# Designing a minibinder for an aromatic surface of a Bacteroidales polyketide cyclase

The binding site on this Bacteroidales polyketide cyclase poses a problem of mixed chemistry. Bulky aromatic rings lie beside lysines and glutamines, so a partner must shield nonpolar surface from water while accommodating charged and hydrogen-bonding groups. The binder is a three-helix protein of 70 residues.

Target sequence: MDKQIKSTICATLNCNIQTVWKVVTSLNDYSWRSDIVSISFSDKRHFTERNSDDIITHFIVRVFEPYSQYSFDLDNKNLYGTWTGYFKQVDTKTEIKFIEMISVKKWWLYPFAKWYLKKQQKQYVSDLQRKCERYE

Starting binder sequence: VPSSSEISDALIRLLKALVARFLRRHNDGDDDGDDDDEEEREIIEEFIEFLRQHPDLTADELDEIIQFLQ

A model of the two together, with the target as the first chain:
Amino acid sequence: MDKQIKSTICATLNCNIQTVWKVVTSLNDYSWRSDIVSISFSDKRHFTERNSDDIITHFIVRVFEPYSQYSFDLDNKNLYGTWTGYFKQVDTKTEIKFIEMISVKKWWLYPFAKWYLKKQQKQYVSDLQRKCERYE
Amino acid sequence: VPSSSEISDALIRLLKALVARFLRRHNDGDDDGDDDDEEEREIIEEFIEFLRQHPDLTADELDEIIQFLQ
């Protein structure tokens, strides 16, 4: 097995789970994301993201269990792996846990990928929190 | 003609500067300055240690690293 980077983020969002699920799984509305330029998709299982550095990442959905679990494989020129999101309603709020398991395609990318994944997870959750505040 | 030690030191200084520039370029400027400086230093040191553990680094790999950081 290749050496993998595991990066996990947990948060509590001030939105109900139906709203959080819709925001996270939408391929049409990505305006809340500050880290990407666009999403393109051929079907619900296959989509791509283009980021601000013009890197295109390809995604294949593996798990789609509404209001519970969303998971996909990801691949770009620098890295590949999996993203898994767990969702749980707690009273009026939503608890989330997002896990990335990532391998780098070149050994010298490892420390940059560690830093990038941590920063990207923080940005993603910050953007998600901001989007959720608009609903309330 | 510079010695191998002098080339190695100059290369390390160049790579540290490139990594610092790369990290600042991917920072959107809303972070606090103290955490960013410490994190930047930690990443730079980790990267240099990675290079020391790979003494067979090729010229092609070095060129790829520099290209990535620019």

Initially, binder helix 1 meets target Phe112 and Trp115, while helix 2 runs along the target from Trp115 to Trp107. The following loop also rests on Trp107, and helix 3 covers target Lys106 through Leu109, along with Phe112.

Each variant is made from, and compared with, the best design so far, called the parent. All structures and outcomes are computed predictions, unconfirmed by experiment.

## 1. F22W and I65M

F22W with I65M is predicted to favor binding. In helix 1, Phe22 touches target Phe112, whereas the larger Trp22 also reaches Trp115. In helix 3, Met65 keeps the isoleucine's contact with target Trp108. Wider aromatic coverage may explain the gain, although neither edit is tested alone. Both are carried forward.

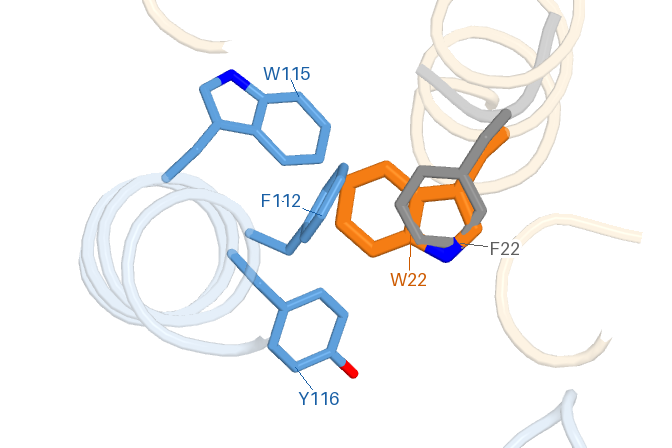
F22W beside target Phe112, Trp115 and Tyr116, with the old side chain gray, the new one orange and target residues blue. In every panel, a dashed line is a polar contact in that particular model; only those that persist from model to model count as bonds in the text.

## 2. F47Y and F50L

With F47Y and F50L introduced, predicted affinity falls. Both sit in helix 2. Leu50 preserves packing against target Trp107, Trp108 and Pro111, but Tyr47 loses Pro111 and retains only Phe112. The added hydroxyl may suit this nonpolar patch poorly, though the smaller leucine could also contribute. The parent is retained.

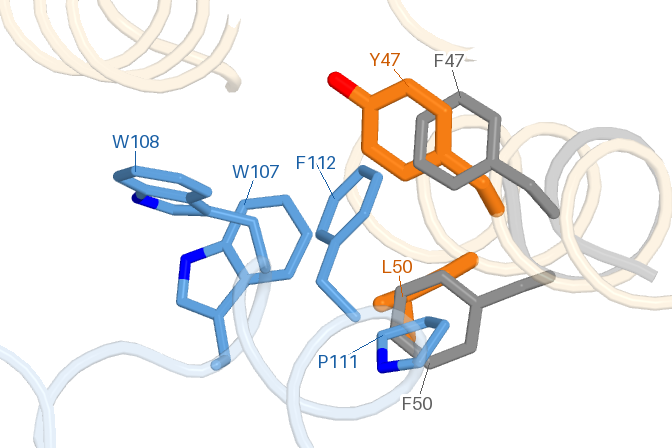
F47Y and F50L with target Trp107, Trp108, Pro111 and Phe112.

## 3. I43V and F50L

The I43V and F50L variant is expected to be better able to bind the target. In helix 2, Ile43 meets only target Trp115, while the shorter Val43 also meets Pro111 and Phe112. Leu50 keeps Trp107 and Pro111 but gives up Trp108. Elsewhere, binder Glu39 gains a salt bridge to target Lys118, and Met65 reaches Trp107. Smaller side chains may let the helix settle more snugly. This variant becomes the parent.

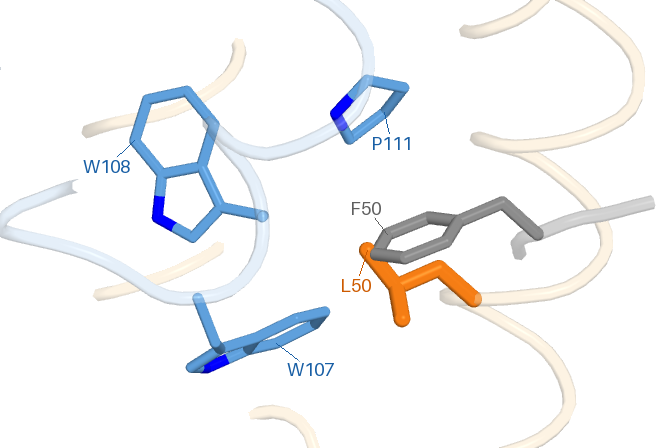
F50L with target Trp107, Trp108 and Pro111.

## 4. D28M and H54R

With D28M and H54R, the binder may well bind far less avidly, according to the prediction. In the parent's loops, Asp28 grazes target Gln123 and His54 lies against target Trp107. The variant cannot be placed reliably on the target, so contacts do not reveal which edit is responsible. The parent stands.

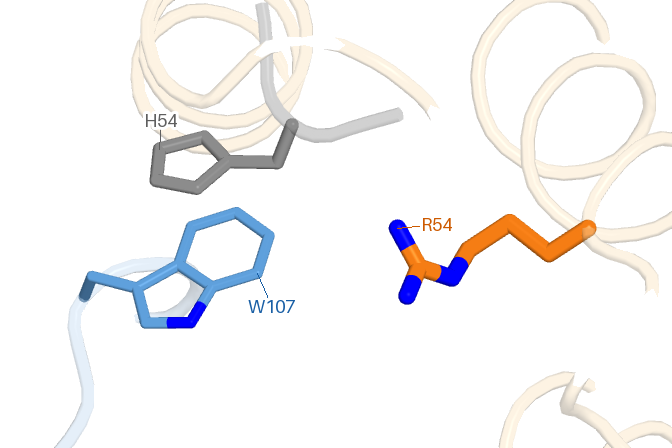
H54R near target Trp107, with the variant overlaid on the parent's pose.

## 5. V19I and M65H

V19I with M65H is computed to be strongly unfavorable. The parent's Val19, in helix 1, touches target Phe112, and Met65 spans Trp107 and Trp108. A polar imidazole may substitute poorly for flexible methionine, or isoleucine may crowd its neighbors, but no dependable structure supports either inference. Neither edit is kept.

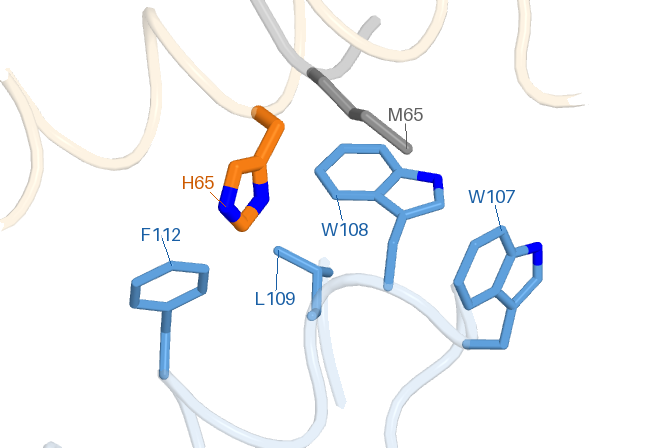
M65H with target Trp107, Trp108, Leu109 and Phe112.

## 6. E64Y and M65F

Once E64Y and M65F are introduced, modelled affinity drops sharply. These helix 3 edits remove the charge that pairs with target Lys106 and put a rigid ring where methionine meets Trp107 and Trp108. Either could be costly, and the new binding geometry is uncertain. The parent is unchanged.

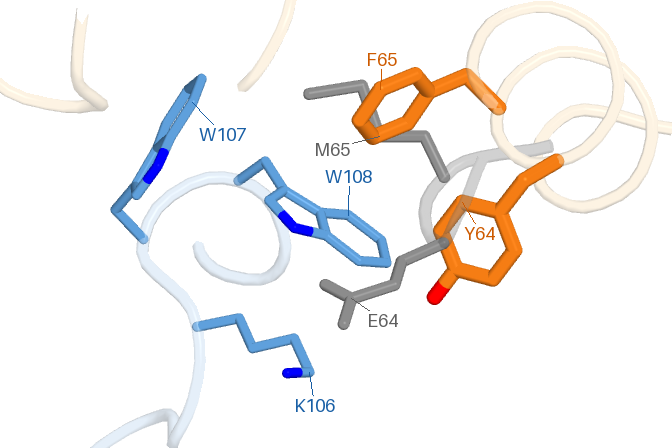
E64Y and M65F superimposed on the parent's pose, with target Lys106, Trp107 and Trp108.

## 7. W22V and H54V

The W22V and H54V variant is predicted to be much less able to bind. Small, branched valines replace the binder rings that cover target Phe112 and Trp115 at one end of the site and Trp107 at the other. Lost packing is a plausible cause, although the variant has no trustworthy placement. It is set aside.

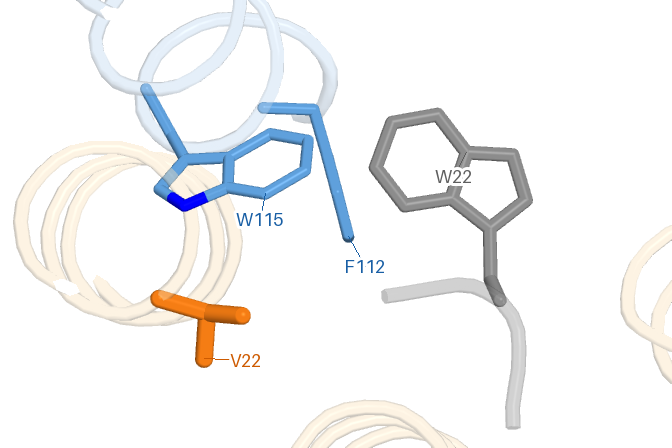
W22V overlaid on the parent's pose, with target Phe112 and Trp115.

## 8. F47N and E61Y

With F47N and E61Y, the binder is expected to hold the target far less avidly. In the parent, Phe47 covers target Pro111 and Phe112, while Glu61 of helix 3 hydrogen-bonds to Trp107. Asparagine offers little nonpolar surface and tyrosine lacks the carboxylate, so both interactions may suffer. The modelled complex is too uncertain to check this, and the parent remains.

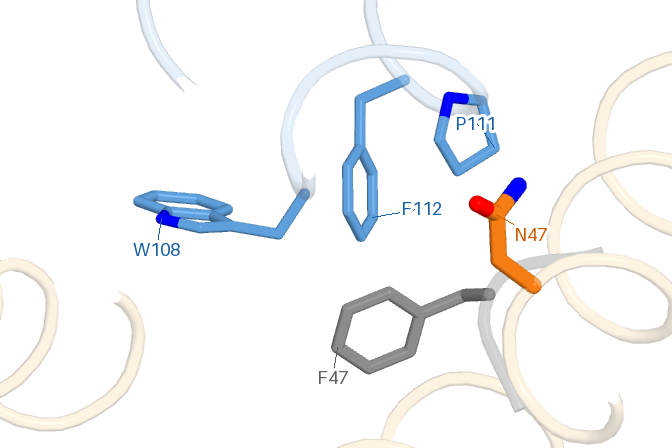
F47N placed on the parent's pose, with target Trp108, Pro111 and Phe112.

## 9. E39D and F68L

The predicted effect of E39D with F68L is highly unfavorable. Aspartate shortens the helix 2 side chain that pairs with target Lys118. Leucine removes the helix 3 ring lying against target Trp108, Leu109 and Phe112. Reduced reach could matter at either position, but no clear binding arrangement emerges. Both edits are dropped.

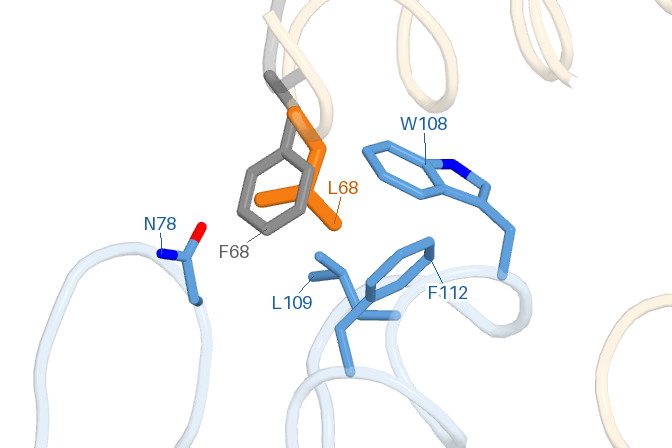
F68L overlaid on the parent's pose, with target Asn78, Trp108, Leu109 and Phe112.

## 10. W22Q and E46Y

With W22Q and E46Y in place, computed affinity falls steeply. Polar Gln22 makes no persistent contact where tryptophan covered target Phe112 and Trp115. In helix 2, Tyr46 still touches target Pro111 but forfeits the salt bridge to Lys114. Lost packing and lost charge pairing may both contribute. The parent is retained.

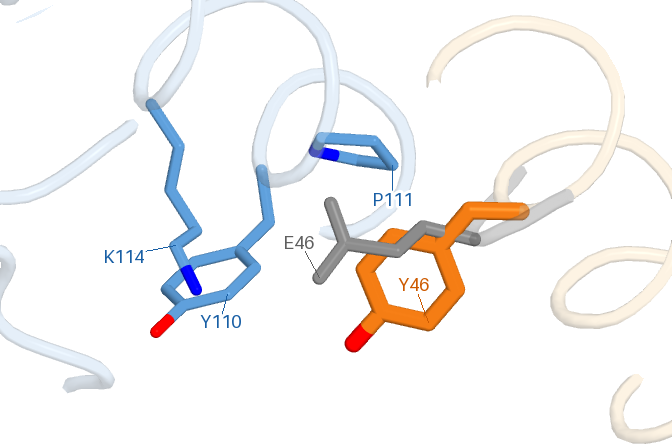
E46Y with target Tyr110, Pro111 and Lys114.

## 11. V19Y and W22G

The V19Y and W22G variant is modelled as far less able to bind. Both positions lose target Phe112, and position 22 also loses Trp115. Nearby, binder Leu23 and His26 release Trp115, and His26 loses its hydrogen bond to target Asp53. Helix 1 appears to disengage, perhaps because glycine leaves a gap or tyrosine is too bulky. Neither edit is kept.

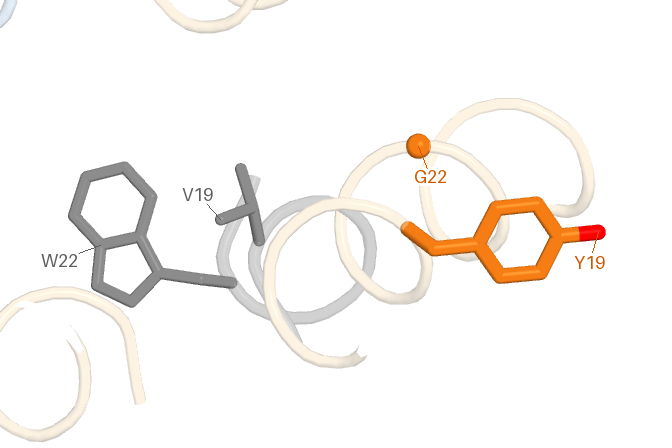
V19Y and W22G, with the parent laid onto the new pose and no target residue near enough to draw.

## 12. E39Q and F68L

With E39Q and F68L, the prediction is that the binder may well bind much less avidly. Neutral Gln39 loses the salt bridge to target Lys118 and only brushes Trp115 and Lys122. Leu68 keeps target Trp108 but no longer reaches Leu109 or Phe112. Because both Leu68 variants so far also alter Glu39, the effects cannot be separated. The parent stands.

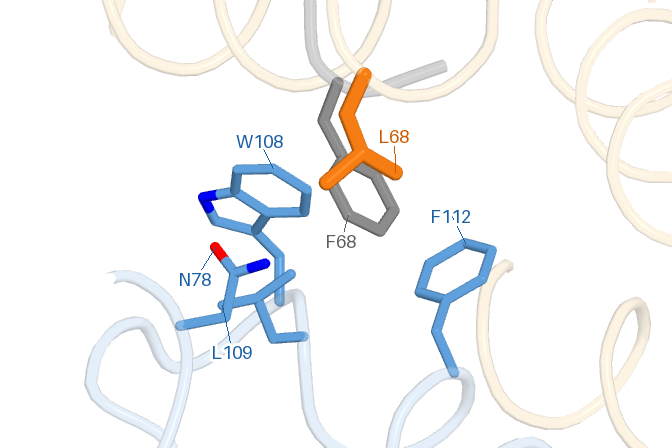
F68L with target Asn78, Trp108, Leu109 and Phe112.

## 13. F47V and F68L

F47V with F68L is predicted to be very unfavorable. Binder Glu39 is now intact, but the rings that meet target Phe112 from helices 2 and 3 both become smaller aliphatic groups. Thinner hydrophobic coverage is a reasonable inference, though there is no reliable complex to inspect. The variant is discarded.

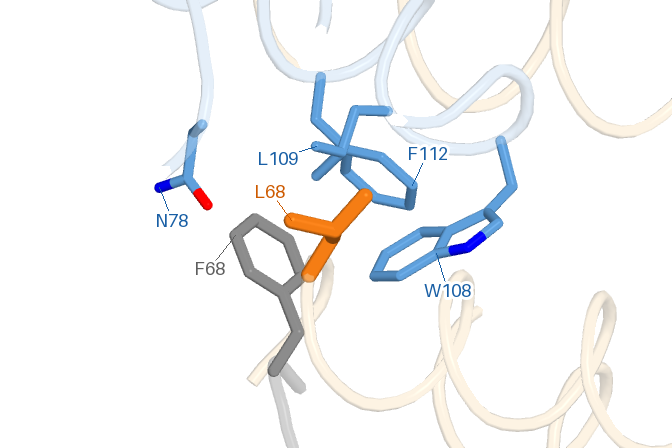
F68L superimposed on the parent's pose, with target Asn78, Trp108, Leu109 and Phe112.

## 14. H54L and F68Y

With H54L and F68Y introduced, expected affinity declines greatly. Leucine replaces the binder ring beside target Trp107, and tyrosine adds a hydroxyl to the ring facing Trp108, Leu109 and Phe112. Burying an unpaired hydroxyl can be costly, but the variant's uncertain placement leaves the cause open. The parent is unchanged.

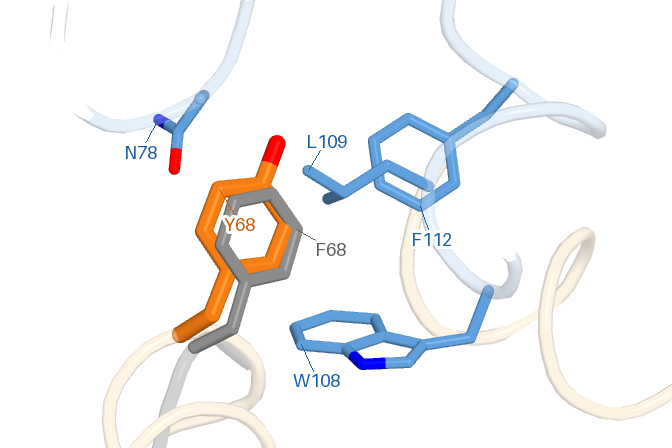
F68Y with target Asn78, Trp108, Leu109 and Phe112.

## 15. L57M and F68G

The L57M and F68G variant is predicted to be less able to bind. Loop residue Met57 keeps the leucine's contact with target Trp107, which binder Leu51 now joins. Gly68 loses the ring's packing, and binder His26 loses its hydrogen bond to target Asp53. The penalty is milder than in the Leu68 variants, so size at position 68 cannot alone explain these results, and the accompanying edits may matter. The parent remains.

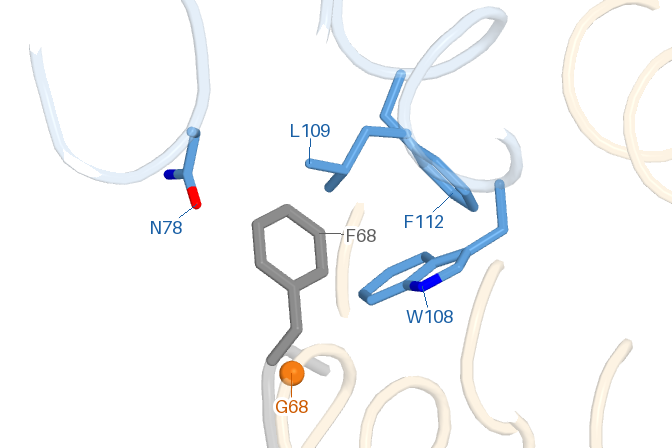
F68G with target Asn78, Trp108, Leu109 and Phe112.

## 16. D31P and H54R

With D31P and H54R, the binder is expected to bind far less avidly. The parent's Asp31 has no lasting target contact, whereas His54 rests on target Trp107. Both Arg54 variants lack a credible placement, suggesting that a long cationic side chain fits poorly here, although proline could also distort its own loop. Neither edit is kept.

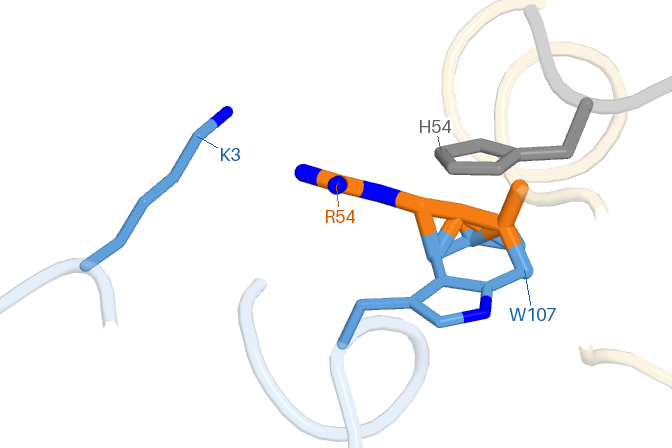
H54R with target Lys3 and Trp107.

## 17. D28M and E40H

D28M with E40H is computed to be favorable. Where Asp28 only skims target Gln123, Met28 lies against Tyr116, Lys119, Gln120 and Gln123. In helix 2, His40 meets target Trp115, whereas Glu40 had no stable contact. Binder His26 also gains Tyr116, the Gly29 backbone hydrogen-bonds to Gln123, and Glu39 pairs with Lys119.

Replacing carboxylates with groups that can pack against rings and side-chain carbons plausibly extends the interface, though the credit cannot be divided. The result also points to H54R as the likelier liability in variant 4. Both new edits are kept.

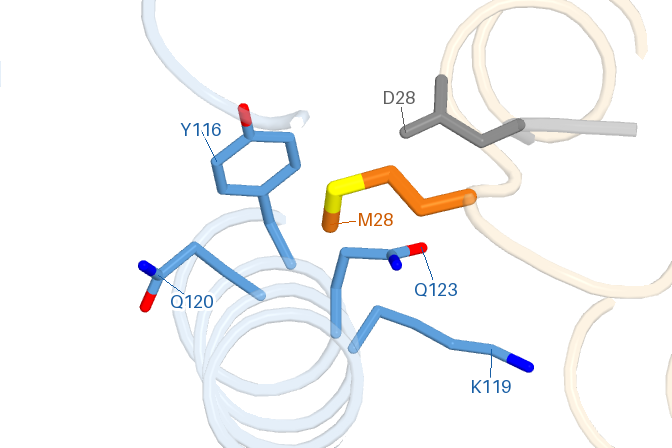
D28M with target Tyr116, Lys119, Gln120 and Gln123.

## What the target asks of a binder

Variant 17 is the best design overall and is predicted to bind far better than the starting binder, with a confidently modelled interface. It carries F22W, D28M, E40H, I43V, F50L and I65M.

Final binder sequence: VPSSSEISDALIRLLKALVARWLRRHNMGDDDGDDDDEEHREVIEEFIELLRQHPDLTADELDEMIQFLQ

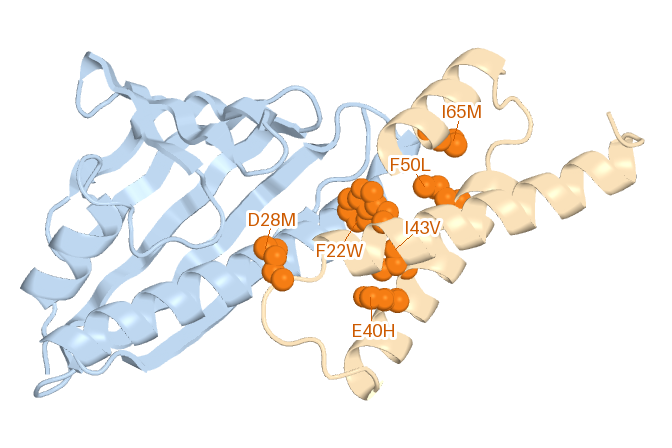
The final complex, with the target pale blue, the binder pale orange and side chains that differ from the start as orange spheres.

The predictions favor continuous, largely nonpolar coverage of the target's aromatic stretch. Binder Trp22, Phe47 and Phe68 surround target Phe112 with rings, while Val19, Val43, Leu50 and flexible Met65 supply aliphatic packing. Binder His54 and Glu61 engage target Trp107 at one end, and Met28 and His40 broaden coverage between target Trp115 and Gln123 at the other. Around this core, acidic binder residues answer the target's lysines: Glu64 pairs with Lys106, Glu46 with Lys114, and Asp36 and Glu39 with Lys119.

The predictions disfavor variants that shrink the rings at binder positions 22, 47 and 68 or make them more polar, replace His54, enlarge Val19, put a ring at position 65, or alter the glutamates that form salt bridges or hydrogen bonds with the target. Since every edit comes paired with another, these preferences are firmer for combinations than for single residues. Overall, they favor a closely fitted aromatic and aliphatic core, edged by carboxylates that have partners on the target.